Mutating a minibinder against a DUF2911 domain-containing protein

The starting design is a 63-residue minibinder with three strands and a helix, modelled with its strands against a DUF2911 domain-containing protein from Cytophagales.

Target sequence: MKYFILLIFLASFTQIEAQTNGASYKMSSNTVDEMDIVIKYERLKLNGRDVWGTEIPYNMVWKPGITKPPVLTIDRAAEIGQTKLTAGSYSIFTIPGNRYWTVMITPESEVYDQEKVLTTLQVPVKSTPGKVEQMQFSINNYGYVIFAWDNIHWSFEIDPL

Starting binder: MKLLKIIILDAFDPNGTEVKEVFVFVKDDDGEEEVIIMTFPPDATRDEIYAHVYEYLEELENQ

Here is the predicted structure of the unmutated complex.
Amino acid sequence: MKYFILLIFLASFTQIEAQTNGASYKMSSNTVDEMDIVIKYERLKLNGRDVWGTEIPYNMVWKPGITKPPVLTIDRAAEIGQTKLTAGSYSIFTIPGNRYWTVMITPESEVYDQEKVLTTLQVPVKSTPGKVEQMQFSINNYGYVIFAWDNIHWSFEIDPL
Amino acid sequence: MKLLKIIILDAFDPNGTEVKEVFVFVKDDDGEEEVIIMTFPPDATRDEIYAHVYEYLEELENQ
């Protein structure tokens, strides 16, 4: 199935963000095995900064973004990690590492609460073949959520039930 | 949206399955550089990947 409808929403969302008093969001979406997956996240650029291990310390919880974590929305039940999640919206928090990141999925919230973590994944860090200036979340045709920023990328699977 | 380059890497997904990871570097109408990341079967040819990428970018511009 082609995903061009979802891409239209991405373009429209970007223009609307410019009018919302400085708040700037991106949205990525895909349909995988008839499950709609959407990630809404804050726009973030390197702007010449050195981010890993400096502005974003390793081994500390980091919500990708400035004020709010990314929000993952699924329209049917899915397995993420070893946990079955119902349709709904969830927040993504991370713990950056050199070789692996920890990715935590929680109920939708602006604030991390370790007691509300629904699933935790260890994701291997891979190098990007070029610098990724704007932080990006995307969803491939196999149901993988892909994070890419600066010189790294990683992914995790959303498995529809 | 302006295509800058396409980089095709042989890789493995998190489950250990062979894939081709494709990085499509573009510049949007505001001059911001972005990357589109696609995954293909390991036996996808370069021509098949390029054809898909061009079709995808054309669809974006018709929206």

The binder's Ile7, Leu9, Phe23 and Phe25 cover the target loop at Pro129 and Gly130. Its third strand makes backbone hydrogen bonds to target Gln134 and Gln136, while its Pro14 and Asn15 sit by target Tyr144. Binder glutamates pair with target Lys26, Lys45 and Lys126.

All structures and binding outcomes here are computational estimates, and none has been measured. Each variant is built on the current lead, initially the starting design. Mutations are always in the binder; Lys26, Arg43, Lys45 and all residues numbered above 63 belong to the target.

1. Following P14N/E21F/F25N/E34Q, the binder is predicted to bind far less tightly. No reliable pose emerges. The mutations remove the acids that pair with Lys126 and Lys26, and put polar asparagines where rings rest on Tyr144 and Gly130. Any of these could contribute.

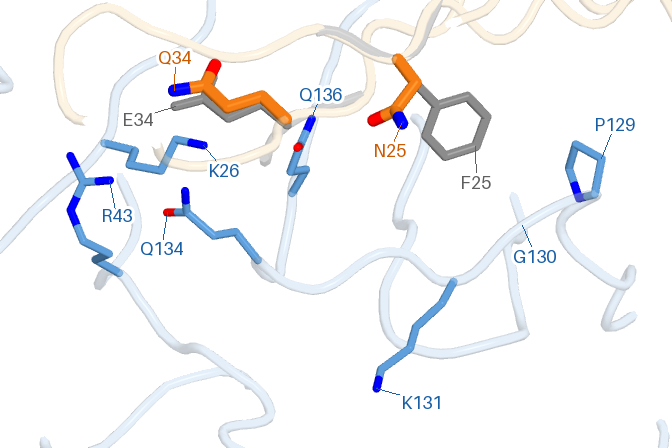
E34Q and F25N overlaid on the earlier pose near Lys26 and Gly130, with old side chains gray, new ones orange and target residues blue. Dashes in these pictures mark polar contacts in a single prediction; a bond that most other predictions lack is treated as absent in the text.

2. The likely effect of I7M/F23H/F40D/P41K is that predicted binding gets much weaker. The model cannot place this variant with confidence. Ile7 and Phe23 both lie against Pro129, and a smaller, more polar histidine may cover that nonpolar ring poorly. Two charges also replace residues that only graze Tyr142.

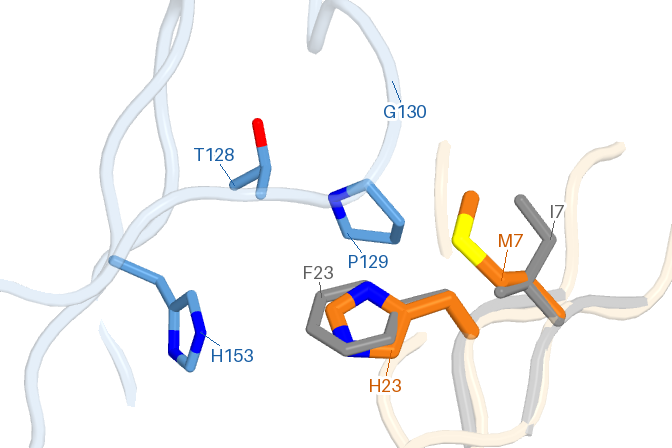
F23H and I7M overlaid on the earlier pose near Pro129 and His153.

3. Following N15S/E21I/E33K/E59D, the target is expected to be bound far worse than by the current lead. The pose is uncertain. Serine may be too short for Asn15's hydrogen bonds to Tyr144 and Glu157, isoleucine cannot pair with Lys126, and Lys33 brings positive charge near a basic part of the target. Helix residue 59 has no lasting contact to lose.

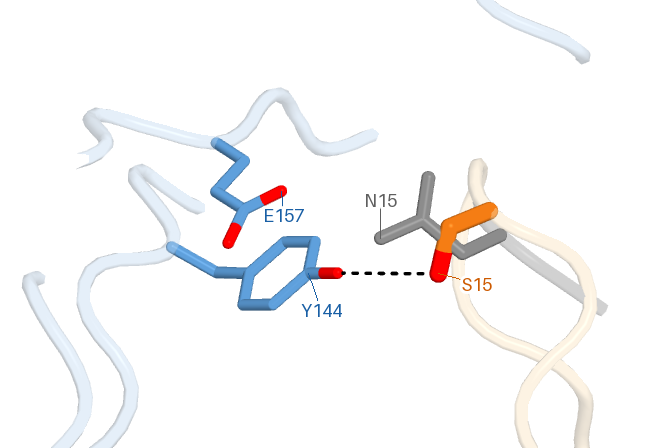
N15S with target Tyr144 and Glu157.

4. Introduced into this binder, E21L/T39W/P41I/Q63I is a predicted setback for binding. There is no dependable pose to inspect. Thr39, on the third strand, hydrogen-bonds to Asn140 and rests on Tyr142, where tryptophan may be too bulky. Glu21's charge goes too, so the cause stays open.

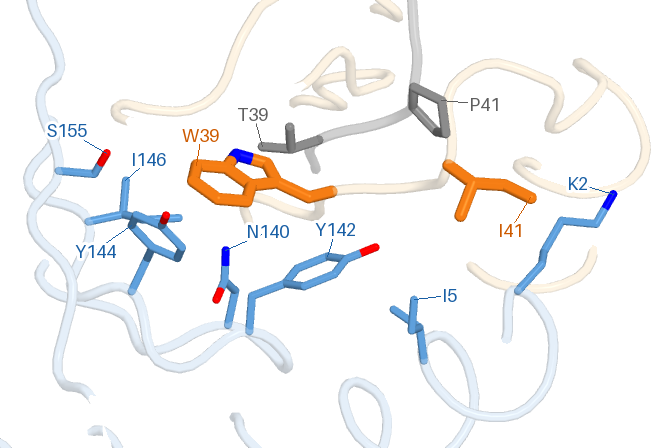
T39W and P41I near target Asn140 and Tyr142.

5. Here's my read on E32D/E55A: probably no real difference in predicted affinity. Glu32 pairs with Lys45, whereas the shorter aspartate, in a shifted pose, also reaches Lys26 and Arg43. Binder Asp28 and Asp30 gain salt bridges too, but Pro14 and Asn15 lose Tyr144, which may offset the gains. Position 55 stays off the interface. The current lead is unchanged.

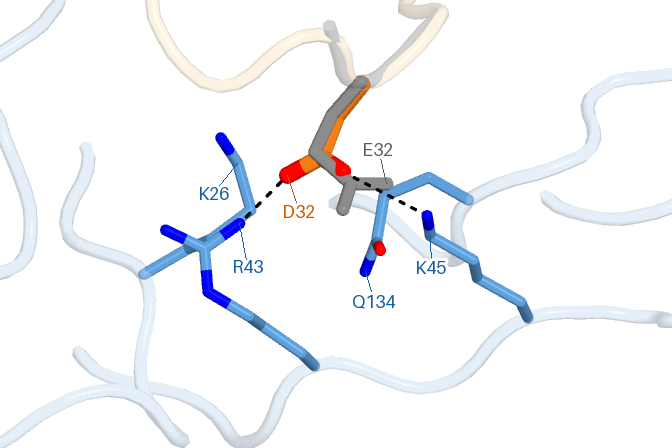
E32D near Lys26, Arg43 and Lys45, with the old binder overlaid on the new pose.

6. Should P14H/F23W/F25Y/E33T be made, predicted recognition of the target improves greatly. On the second strand, Trp23 keeps phenylalanine's contacts with Pro129 and His153 and extends to Thr128 and Ala148. Tyr25 still lies on Gly130 and now hydrogen-bonds to its backbone. His14 sits against Tyr142 and Tyr144, while Thr33 only brushes Gln134.

The pose shifts, costing the Phe12 and Glu21 links to Lys126 and Asn15's bond to Tyr144. Broader aromatic coverage plausibly outweighs those losses, though no mutation is isolated. This becomes the current lead, with all four mutations carried forward.

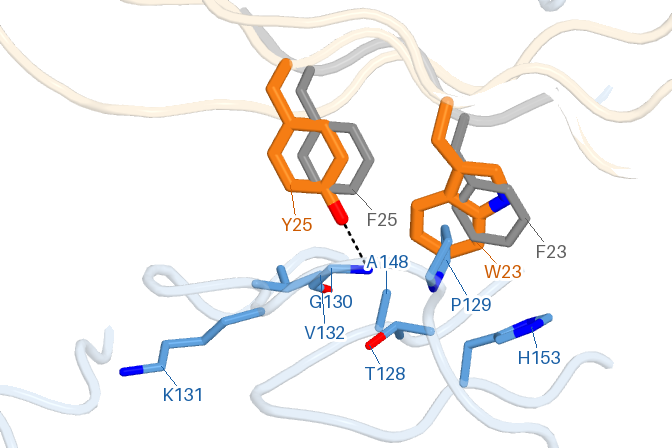
F23W and F25Y around target Pro129, Gly130, Ala148 and His153.

7. Following I7V/H14Q/E21K, the binder is expected to bind much less tightly. No trustworthy pose is found. Valine offers Pro129 less surface, and glutamine lacks the ring that His14 sets against the target tyrosines. Glu21 has no stable contact by now, but a lysine there might be repelled by Lys126.

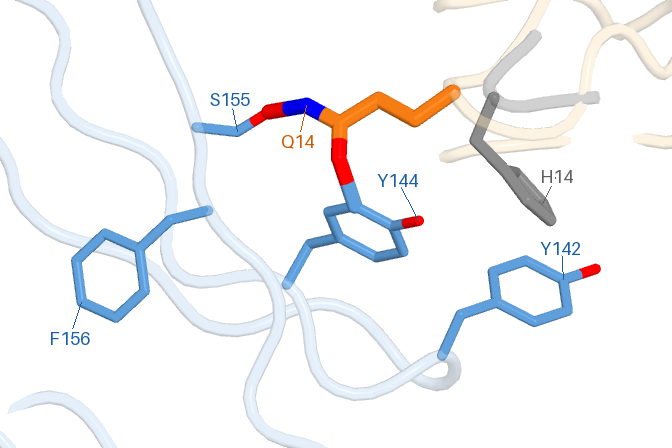
H14Q beside target Tyr142 and Tyr144.

8. The likely effect of A11E/E32D is that predicted binding gets stronger. Asp32 keeps the Lys45 salt bridge and adds Arg43, and a pose shift lets binder Asp28 pair with Lys26. Glu11 makes no persistent contact. A short acid may suit this basic patch, but E32D was part of a neutral pair in variant 5, so the background or Glu11 may matter. Both mutations enter the current lead.

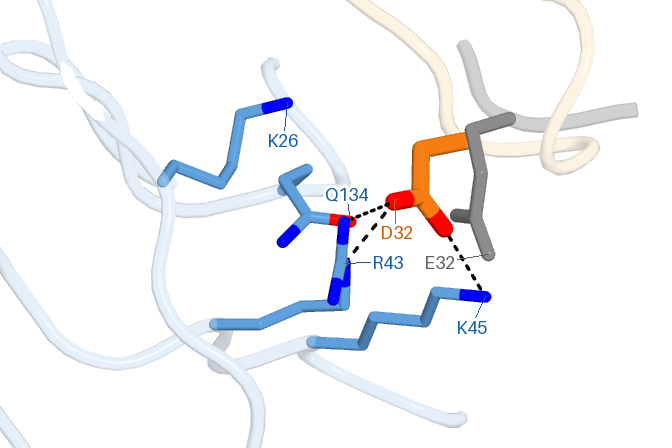
E32D with target Lys26, Arg43 and Lys45.

9. Following I7V/N15H, the target is predicted to be bound worse than by the current lead. Val7 still touches Pro129, and His15 hydrogen-bonds to Glu157, where asparagine had no firm partner. As the binder shifts, Asp13 and His14 gain contacts with Tyr144, but His14 leaves Tyr142, and Asp28 and Asp30 lose their salt bridges. The smaller valine may pack less well, though this pair cannot show which mutation is responsible.

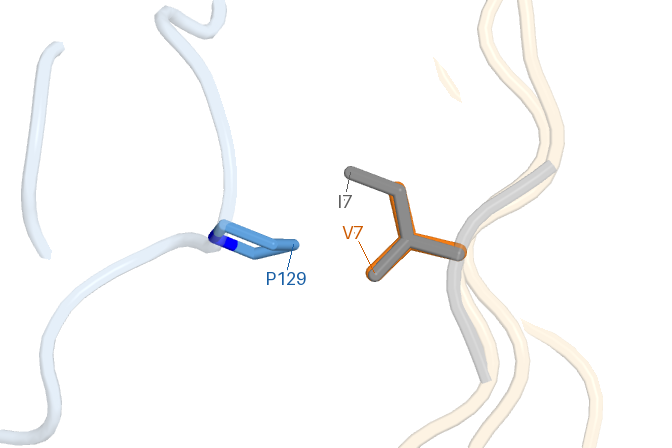
I7V at Pro129, with the old binder overlaid on the new pose.

10. Introduced into this binder, D28N/E34L is a neutral change for predicted binding. Both acids pair with Lys26; afterwards Asn28 is free and Leu34 only skims Lys26 and Gln136. The Asp30–Arg43 and Asp32–Lys45 bridges also go, while Thr33 gains a backbone hydrogen bond to Gln134. These bridges appear individually expendable, perhaps because water competes for surface charges. Neither mutation is kept.

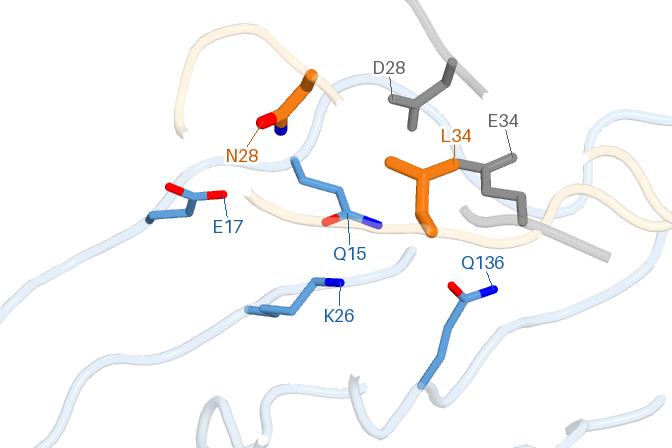
E34L and D28N near target Lys26 and Gln136.

11. Here's my read on L9S/Y25V/D30F/I37D: probably a large loss in predicted affinity. The variant has no convincing pose. Serine and valine would cover less of Pro129 and Gly130, and valine has no hydroxyl to bond with the target backbone. Phe30 cannot pair with Arg43, and Asp37 would put a charge beside nonpolar Ile146.

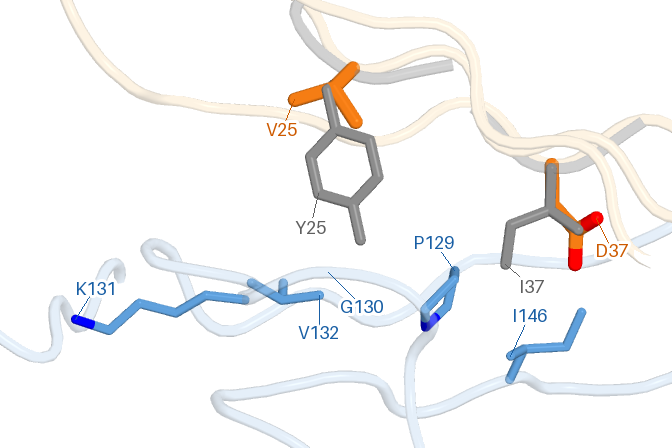
I37D and Y25V overlaid on the earlier pose near Ile146 and Gly130.

12. Should L9I/W23F/G31F/D32Q be made, modelled recognition deteriorates sharply. Ile9 keeps Pro129, and Phe31 finds no partner. Phe23 retains Thr128, Pro129 and His153 but misses Ala148, while Gln32 touches Lys45 without either of the aspartate's salt bridges. Glu21 regains Lys126 in the shifted pose, evidently not enough to compensate. The result fits a preference for tryptophan at 23, although replacing a flexible glycine could also strain the binder.

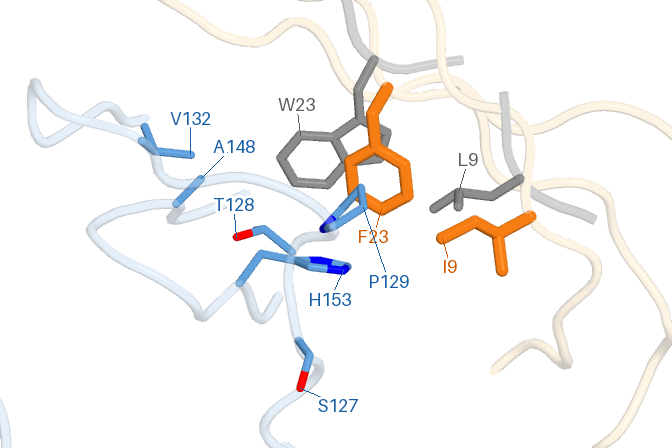
W23F and L9I near target Pro129, Ala148 and His153.

13. Following K5Q/H14A/D30I/E34D, the binder is predicted to bind far less tightly. Gln5 loses a marginal touch on Gly130, Ala14 keeps Tyr144 but not Tyr142, and Ile30 gives up Arg43. Asp34 still pairs with Lys26. The shift also pulls binder Val35 off Val132. Reduced packing is a plausible cause, since variant 10 tolerates losing several salt bridges.

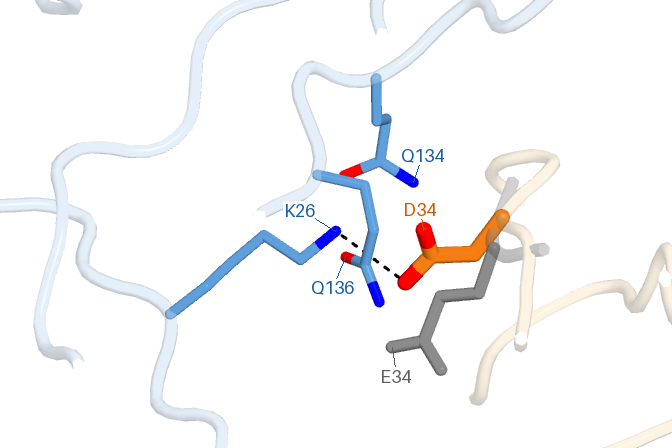
E34D near target Lys26, Gln134 and Gln136.

14. The likely effect of K5F/W23Y/Y25M/G31E is that computed binding gets much weaker. The placement is too uncertain to read new contacts. Tyrosine has a smaller face than Trp23, and methionine lacks Tyr25's ring and hydroxyl, so coverage of Pro129 and Gly130 may suffer. Positions 5 and 31 have little or no target contact beforehand.

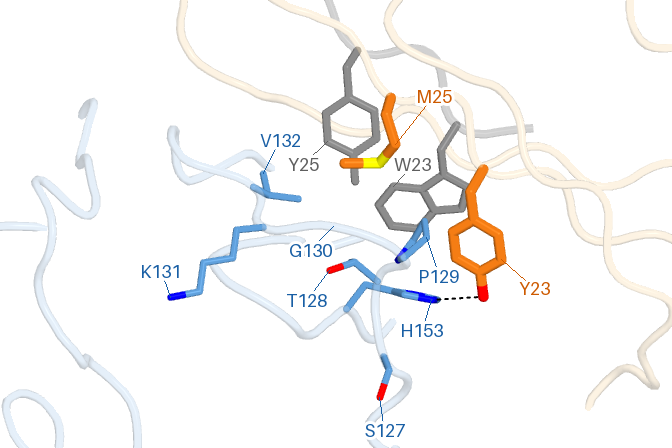
W23Y and Y25M near target Pro129, Gly130 and His153.

15. Following D32T/V35H, the target is expected to be bound far worse than by the current lead. No pose can be trusted. Threonine lacks the charge for Arg43 and Lys45. Val35 rests on Val132 and makes a backbone hydrogen bond to Gln136, so a larger, polar histidine could disturb both the packing and the strand alignment.

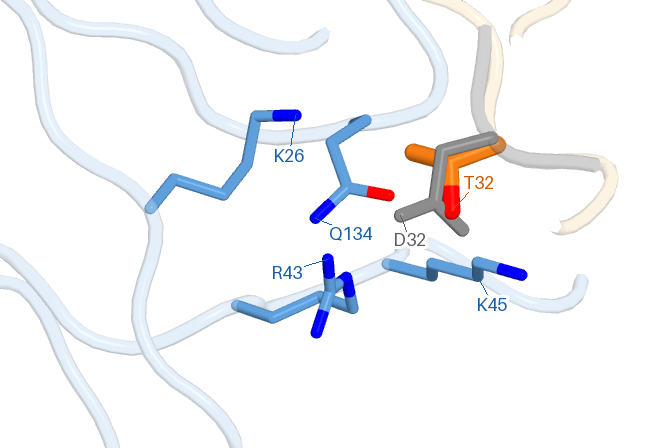
D32T overlaid on the earlier pose near Arg43 and Lys45.

16. Introduced into this binder, F12E/N15H/E21N is a predicted improvement for binding. None of the old side chains holds the target steadily. Now His15 hydrogen-bonds to Glu157, Glu12 grazes Lys126, and Asn21 stays free. With the shift, Asp13 leans on Tyr144, and His14 and Thr33 gain backbone hydrogen bonds to Tyr144 and Gln134. His14 leaves Tyr142, and Asp28 and Asp30 lose their bridges.

Variant 9 shares N15H and much of this rearrangement, which suggests that either Val7 hurts there or the other two mutations help here. All three join the current lead.

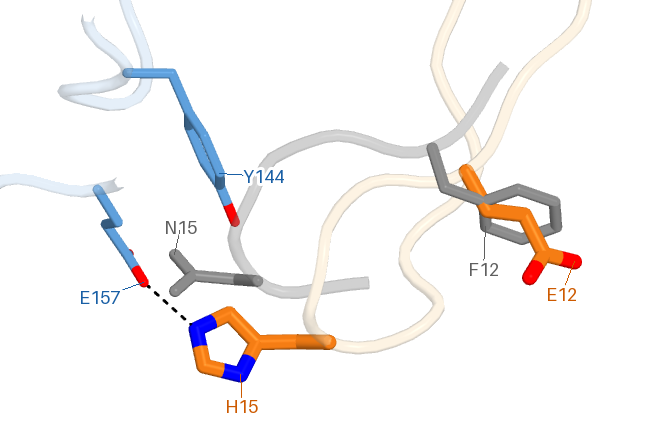
N15H and F12E with Tyr144 and Glu157, the old binder overlaid on the new pose.

17. Here's my read on M1L/H52K: probably no real difference in predicted affinity. Neither the N-terminal residue nor this helix position engages the target before or after. A shift adds a Glu34–Arg43 salt bridge without evident benefit, and the current lead stands.

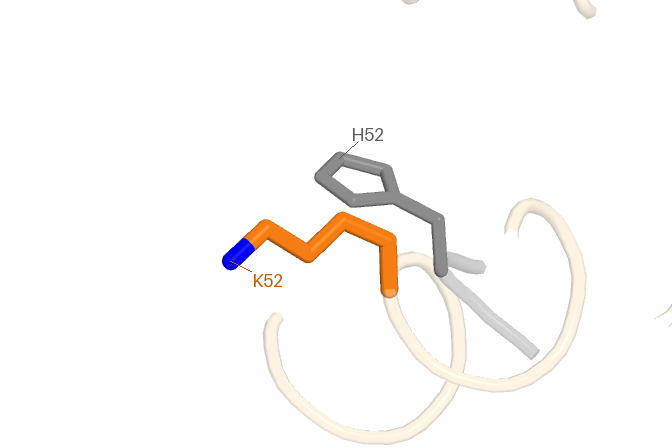
H52K, with no target residue close enough to draw.

18. Should I7Y/H15L/Y25L/E34D be made, predicted recognition deteriorates greatly. Tyr7 still meets Pro129 and Asp34 keeps Lys26. However, Leu15 loses the bond to Glu157, and Leu25 leaves Gly130, only brushing Lys131. His14 picks up Glu157 in the shifted pose, but Asp13 comes off Tyr144. Losing Tyr25's ring and hydrogen bond is a reasonable suspect, as in variants 11 and 14.

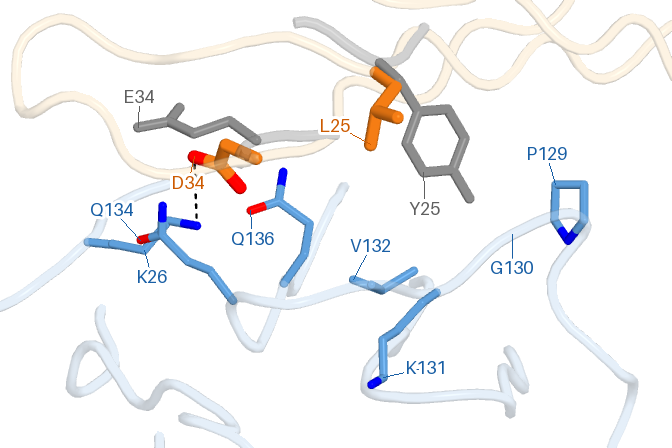
E34D and Y25L near target Lys26, Gly130 and Lys131.

The best design overall is variant 16, carrying A11E/F12E/P14H/N15H/E21N/F23W/F25Y/E32D/E33T. It has a confidently modelled interface and is predicted to bind far better than the start.

Final binder: MKLLKIIILDEEDHHGTEVKNVWVYVKDDDGDTEVIIMTFPPDATRDEIYAHVYEYLEELENQ

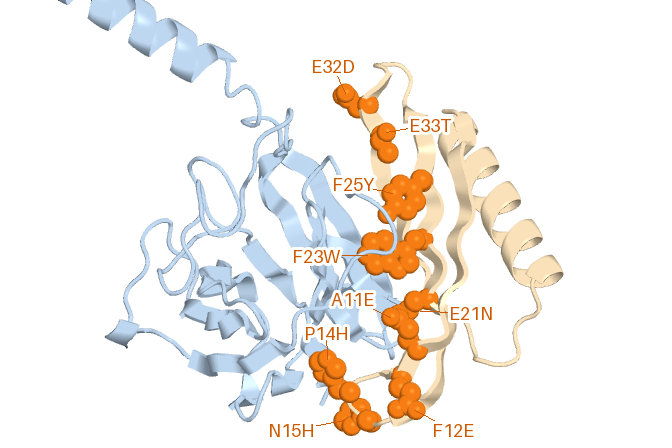
The final complex, with the target pale blue, the binder pale orange and side chains that differ from the start as orange spheres.

What does this target want? Since mutations always come in groups, each preference is an inference. The predictions favor broad coverage of the target's Pro129–Gly130 loop: binder Ile7 and Leu9 for nonpolar packing, tryptophan at 23 to reach Ala148 and His153, and tyrosine at 25 to hydrogen-bond with the backbone.

Along the third strand, they favor compact Val35 and Ile37 against Val132 and Ile146, with Thr39 at Asn140 and intact backbone bonds to Gln134 and Gln136. Histidines at 14 and 15 suit Tyr144 and Glu157. An acid at 32 suits Arg43 and Lys45, while the acids at 28 and 34 look more negotiable.

The predictions argue against shrinking the aromatics at 23 and 25, putting polar groups at 35 or 37, adding bulk at 39, or relying on extra salt bridges to make up for lost packing.